Substitutions in a nanobody against a spider thyroglobulin type-1 domain protein

The starting design is a nanobody that sits against a thyroglobulin type-1 domain-containing protein from Araneidae, using all three CDR loops and part of its framework.

Target: MERRERTDSKCQKDRAQALQDKKNGNKGGFVPRCKKNGDYRRAQCNLSKGVCFCLDPKTGEKTTEDQKGGAQCKSS

Starting nanobody: EVQLVESGGGLVQPGRSLTLSCAASGFTIRTNYMGWYRQAPGKQRELVAAIDGGDIYYADSVKGRFTISRDNAKNSIYLQMNSLRPEDTALYYCAALLEDPTNLYWGQGTQVTVSS

The predicted pose of the binder on its target:
Amino acid sequence: MERRERTDSKCQKDRAQALQDKKNGNKGGFVPRCKKNGDYRRAQCNLSKGVCFCLDPKTGEKTTEDQKGGAQCKSS
Amino acid sequence: EVQLVESGGGLVQPGRSLTLSCAASGFTIRTNYMGWYRQAPGKQRELVAAIDGGDIYYADSVKGRFTISRDNAKNSIYLQMNSLRPEDTALYYCAALLEDPTNLYWGQGTQVTVSS
């Protein structure tokens, strides 16, 4: 499926905002990663805290606590 | 096929150095989270060092002793481990956060043993 981007997904908007915040000097912020289709990637990592966690791909809601040993995410 | 292959582990005396390598295939490491994790017997796996874009993380226990690096041309990351201590003894894993991850993708690990 070919997509023409005229409206960012929720994930893409959140990522763009997080990158802008980092550029403006906000250290420690989480920068979400998105799939090609615009949904959130299920597993995410926050380098500033050294942790990973899981999100719901559609809503971006956190589905696990922070995990220091990597992310273990359920597929559905 | 995605693969992560760690190498460079071994048995060394305290105070010595080792370099771990992780060669990736099936994806390009340039734009992905890549990390080194370790698991000692009876302990939970922990993040040692990670690289994502231009950002680097080190666990407090290894700061100043370990250095992560990335070679995009070789599609590889490295962990330079200096001043090794017995508590660094562990199975070291390379990990990547890929585009379709239910989980982080893991290599098989390389054993580092620091003992006299």

Numbering runs sequentially along each chain, without an antibody scheme. All structures are computed, and each change in binding reflects a prediction model's assessment of the interface rather than a measurement.

The binder's Tyr33 and Tyr57 lie against target Leu47, while its Asp52 and Asp55 form salt bridges with target Arg33 and Lys22. CDR3 reaches target Arg41, Ala43, Gln44 and Cys73, and the framework covers the target loop from Lys68 to Gly70.

Problem 1. How does the starting design respond to Y33I in CDR1 with Y57T in CDR2?

Solution. Predicted affinity decreases, so the start remains the running best. The tyrosines covered target Cys45, Leu47 and Gly50. Shorter, branched side chains may cover them poorly, but the variant cannot be placed reliably.

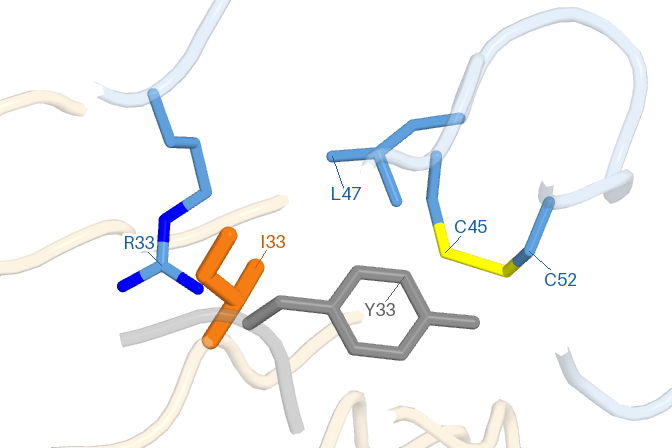
Y33I near target Cys45 and Leu47, with the old side chain gray, the new one orange and target residues blue. In every panel, a dashed line is a polar contact in that particular model; the description keeps to bonds found in a majority of the models.

Problem 2. What follows from Y33F with I51L in CDR2?

Solution. Computed binding is about the same, and neither substitution is kept. Phenylalanine still rests on target Cys45 and Leu47, suggesting that the tyrosine hydroxyl is dispensable. Either residue at binder position 51 only grazes target Leu47.

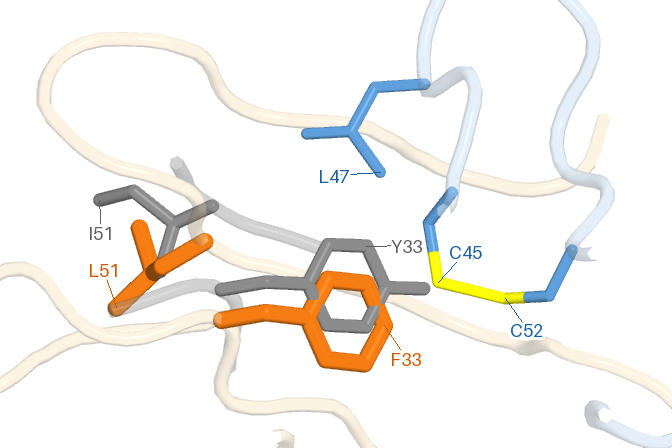
Y33F and I51L beside target Cys45, Leu47 and Cys52.

Problem 3. What does Y57K do alone?

Solution. Predicted affinity increases, making this the running best. Lysine preserves the contacts with target Leu47 and Gly50, adds packing on Ser48 and hydrogen-bonds to its backbone. Its hydrocarbon stem probably stands in for the ring while its amine supplies the bond. Binder Asp55 also settles against target Leu47.

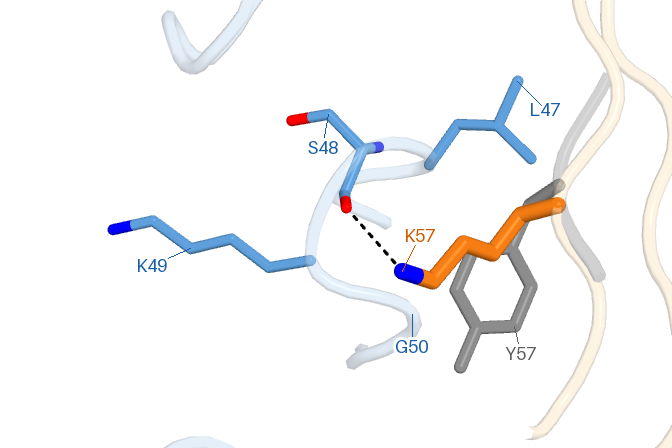
Y57K beside target Leu47, Ser48 and Gly50.

Problem 4. How does Y33G fare with L104F in CDR3?

Solution. Computed binding goes down sharply. The original residues touched target Cys45, Leu47 and Gly70. Glycine removes the ring and phenylalanine may crowd its site, but without a dependable pose neither explanation is established.

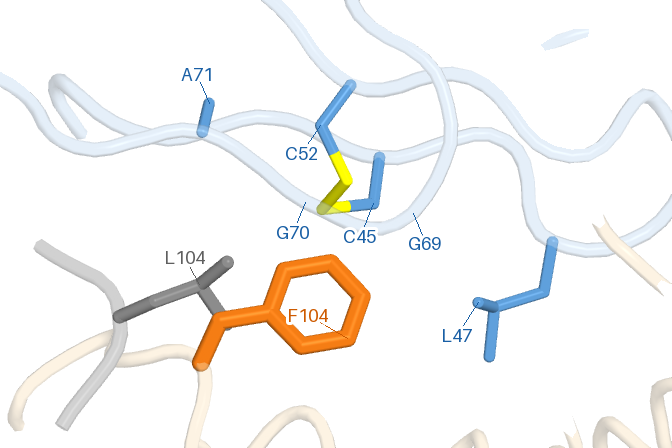
L104F near target Cys45, Gly70 and Ala71.

Problem 5. What is the effect of E99I in CDR3?

Solution. The calculation disfavors it. Glutamate lay against target Lys35, Lys36 and Arg41 and hydrogen-bonded to the Lys36 backbone. Isoleucine retains only the Arg41 contact, and binder Thr31 loses its bond to target Arg33. A nonpolar side chain seems ill suited to this basic loop.

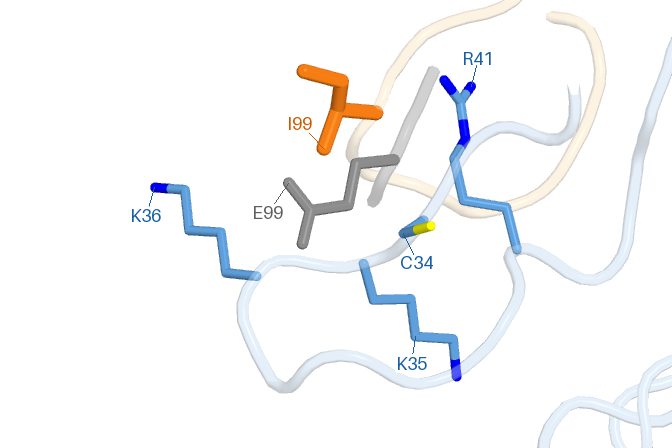
E99I beside target Lys35, Lys36 and Arg41.

Problem 6. What happens when CDR3 takes L98W and N103I?

Solution. Predicted affinity decreases greatly, and no trustworthy pose emerges. Binder Leu98 only brushed target Arg41, whereas Asn103 touched target Gln72 and hydrogen-bonded to the Cys73 backbone. Isoleucine's side chain cannot make that bond, though the bulky tryptophan may also contribute.

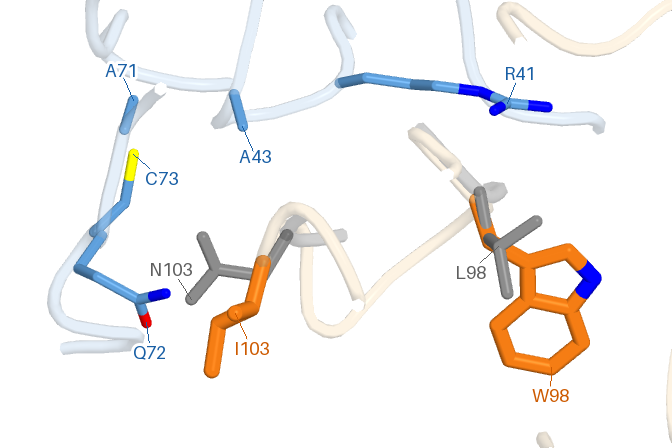
N103I and L98W near target Arg41, Gln72 and Cys73.

Problem 7. How does N103H fare alone?

Solution. The variant is expected to be a weaker binder. Histidine stays against target Gln72 but loses both packing and hydrogen bonding with Cys73, and binder Lys57 slips off target Gly50. Asparagine's compact amide apparently fits the target backbone better.

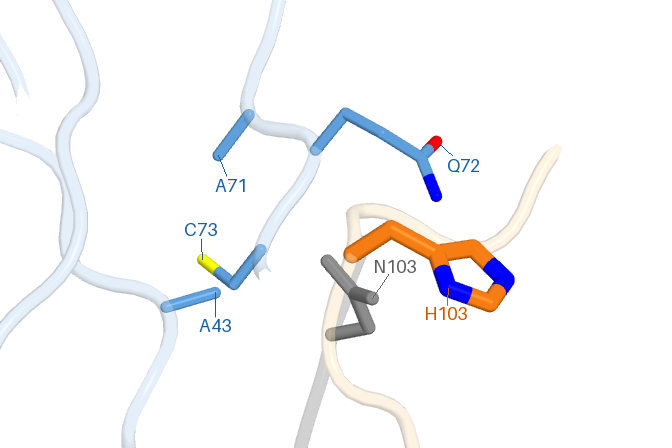
N103H beside target Gln72 and Cys73.

Problem 8. What comes of D52E in CDR2 with T102E in CDR3?

Solution. Computed binding goes up, and both substitutions join the running best. Binder Glu52 keeps the salt bridge to target Arg33 but leaves target Leu47. Binder Glu102 trades a backbone bond with target Ala43 for salt bridges to Lys35 and Arg42. This charge pairing plausibly helps, although the variant does not separate the two substitutions.

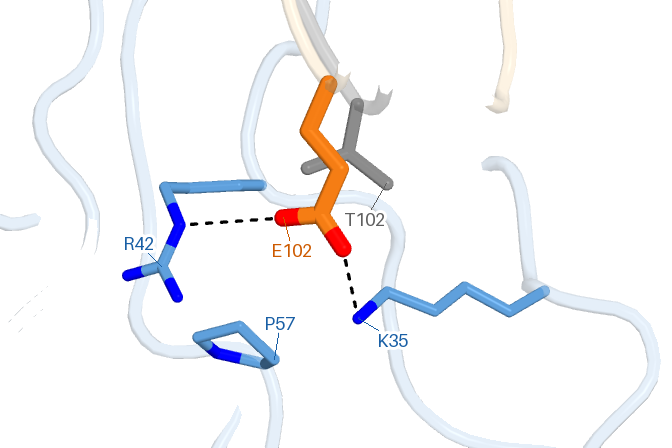
T102E beside target Lys35 and Arg42.

Problem 9. What about A50E in CDR2 with L98E?

Solution. The pair is strongly disfavored by the calculation. Both original residues made only glancing contact. Binder Glu50 now pairs with target Arg33, while Glu98 finds no stable partner. The nanobody shifts, taking its Tyr33 off target Cys45 and Leu47, a loss that may outweigh the new salt bridge.

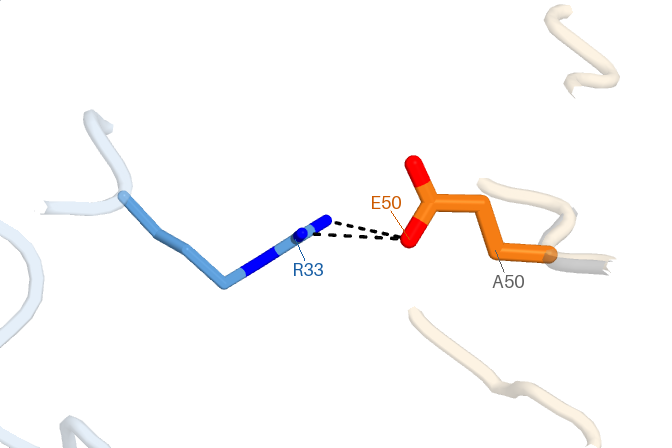
A50E near target Arg33, with the old binder laid onto the new pose.

Problem 10. How do E102P and N103H act together?

Solution. Predicted affinity decreases steeply. In an altered pose, proline touches target Ala43 with no salt bridges to Lys35 or Arg42, and histidine bonds to the backbone of target Gly70 in place of Cys73. Two likely anchors disappear at once.

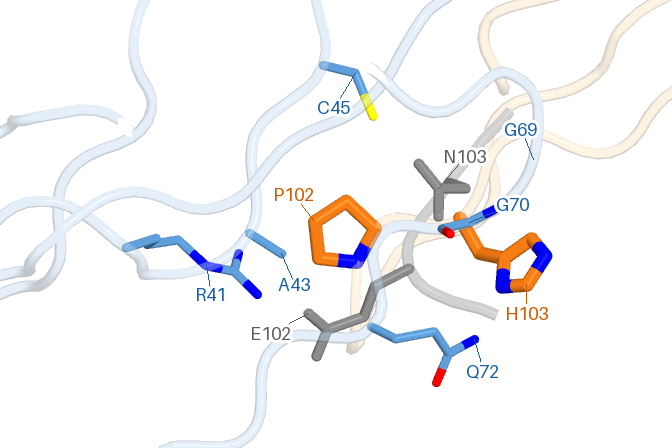
E102P and N103H near target Ala43 and Gly70, with the old binder laid onto the new pose.

Problem 11. What results from K57L with L97F in CDR3?

Solution. A much weaker binder is expected, and its placement is uncertain. Leucine cannot reproduce lysine's hydrogen bond to target Ser48. Binder Leu97 nestled among target Arg33, Ala43, Gln44 and Cys45, where a ring may be too large.

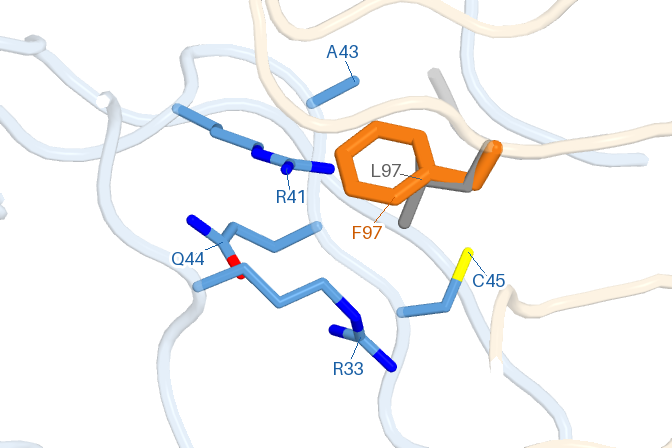
L97F near target Arg33, Ala43 and Cys45, with the variant laid onto the earlier pose.

Problem 12. How does R30S in CDR1 fare with E102D?

Solution. The calculation favors this variant, which becomes the running best. The shorter acid keeps the salt bridge to target Lys35, exchanges the one to Arg42 for a bond to its backbone, and adds packing on Arg41. Binder position 30 has no lasting contact before or after, though shedding positive charge could help against so basic a target.

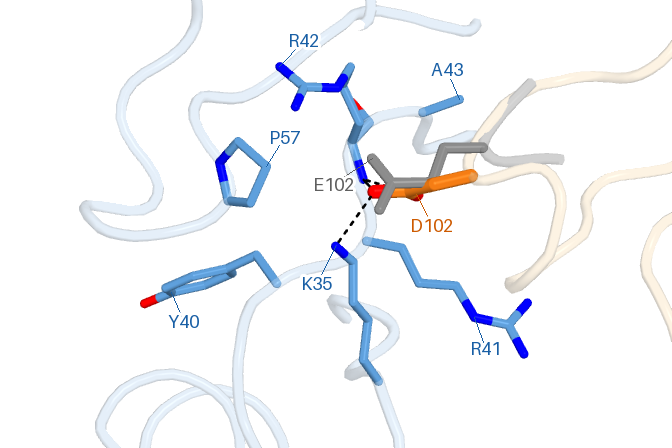
E102D beside target Lys35, Arg41 and Arg42.

Problem 13. What does D55Q in CDR2 do?

Solution. Predicted affinity is essentially unchanged, so aspartate stays. In the running best it only skims target Lys22 and Leu47. Glutamine lies more closely against that leucine, apparently to little effect.

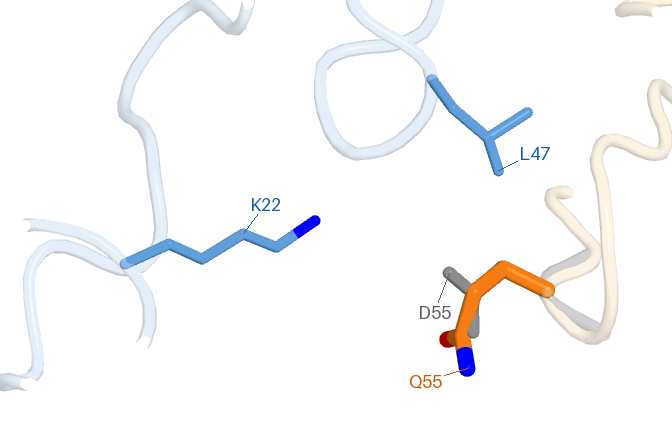
D55Q beside target Lys22 and Leu47.

Problem 14. What happens with Y33I and L97D?

Solution. Computed binding goes down. Isoleucine leaves target Cys45 and Leu47 for Arg33. Aspartate gains salt bridges to target Arg33 and Arg41 but gives up Ala43, Gln44 and Cys45. The added charge pairs seem not to repay the lost nonpolar packing.

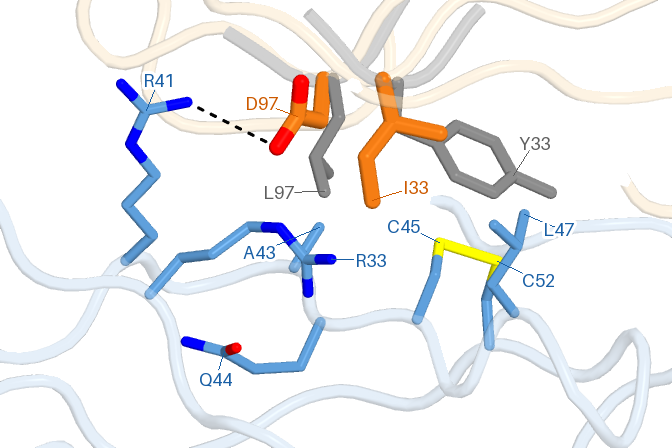
L97D and Y33I near target Arg33, Arg41, Cys45 and Leu47.

Problem 15. How does the design respond to D55E with E99R?

Solution. Computed binding holds about level, and the running best stands. Binder Glu55 forms a salt bridge with target Lys22. Binder Arg99 bonds to the backbone of target Cys34 instead of Lys36 and brings positive charge close to Arg41. Gains and losses may cancel.

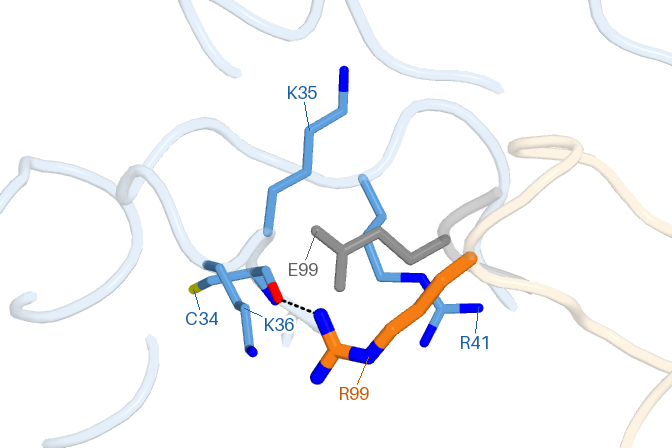
E99R beside target Cys34, Lys36 and Arg41.

Problem 16. What is the effect of E99W?

Solution. Predicted affinity decreases. Tryptophan rests on target Cys34 and Arg41 but loses the Lys35 contact and the Lys36 bond. Although binder Asp102 gains a salt bridge to target Arg41, both substitutions that leave binder position 99 without a bond to the target backbone fare worse, suggesting that this bond matters.

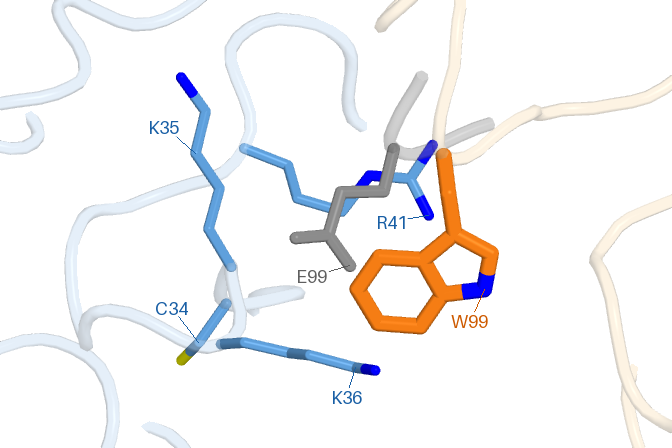
E99W beside target Cys34, Lys36 and Arg41.

Problem 17. What if K57Y and D102T restore two starting residues?

Solution. Computed binding goes down markedly. Tyrosine still covers target Leu47 and Gly50 but loses Ser48. Threonine makes a backbone bond with target Ala43 in place of aspartate's contacts with Lys35, Arg41 and Arg42. This is consistent with the earlier gains involving these positions.

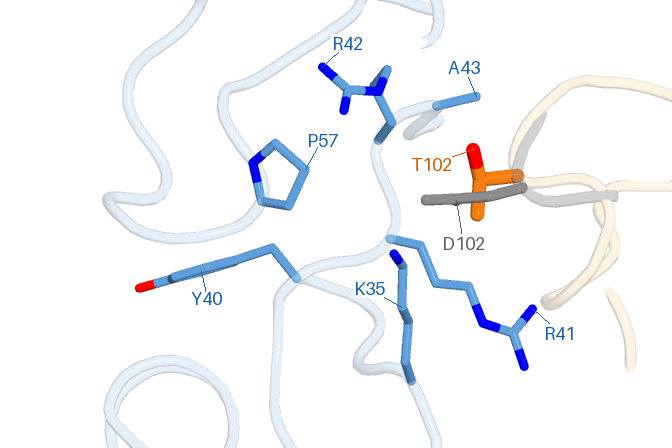
D102T beside target Lys35, Arg42 and Ala43.

Problem 18. What comes of N103K with L104S?

Solution. The calculation heavily disfavors the pair. Lysine loses target Cys73 and finds no consistent replacement. Serine hydrogen-bonds to the backbone of target Ala71 but lacks leucine's packing on Gly70 and Ala71. Either loss could contribute.

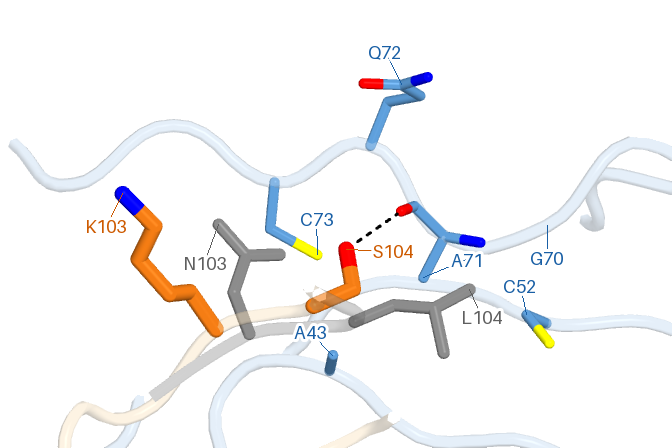
L104S and N103K near target Gly70, Ala71 and Cys73.

The overall best is the variant from Problem 12, which carries R30S, D52E, Y57K and T102D relative to the start. It is expected to be a much stronger binder, and its interface is modelled with confidence.

Final nanobody: EVQLVESGGGLVQPGRSLTLSCAASGFTISTNYMGWYRQAPGKQRELVAAIEGGDIKYADSVKGRFTISRDNAKNSIYLQMNSLRPEDTALYYCAALLEDPDNLYWGQGTQVTVSS

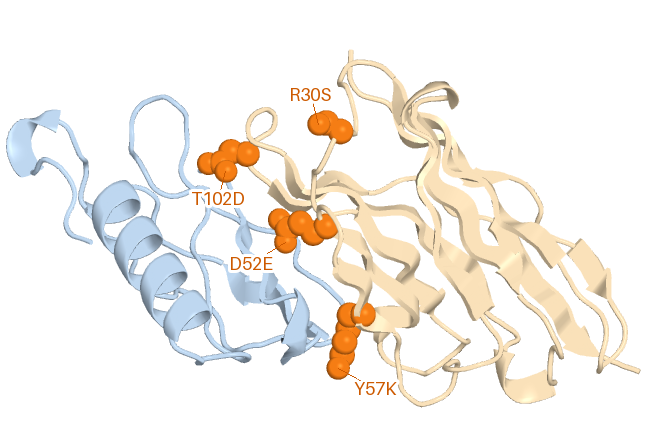
The final complex, with the target pale blue, the binder pale orange and side chains that differ from the start as orange spheres.

The predictions favor a binder with a nonpolar center and well-placed polar groups around it. The center appears to want an aromatic ring at binder position 33 over target Cys45 and Leu47, leucine at 97 along target Ala43 to Cys45, and binder Leu104 with the framework over target Gly70. Around it, the favored binder residues are Lys57 for the backbone of target Ser48, Asn103 for that of Cys73, and a long polar residue at 99 that can bond to the backbone near target Lys35. Acids at binder positions 52 and 102 complement target Arg33, Lys35 and Arg42, while binder positions 51 and 55 tolerate conservative changes.

The calculations argue against removing the ring at binder position 33, placing hydrophobic residues at 99, dropping the acid at 102 or replacing Asn103, though much of this evidence comes from paired substitutions. Even on this basic target, extra acids are disfavored when their salt bridges come at the expense of the central packing.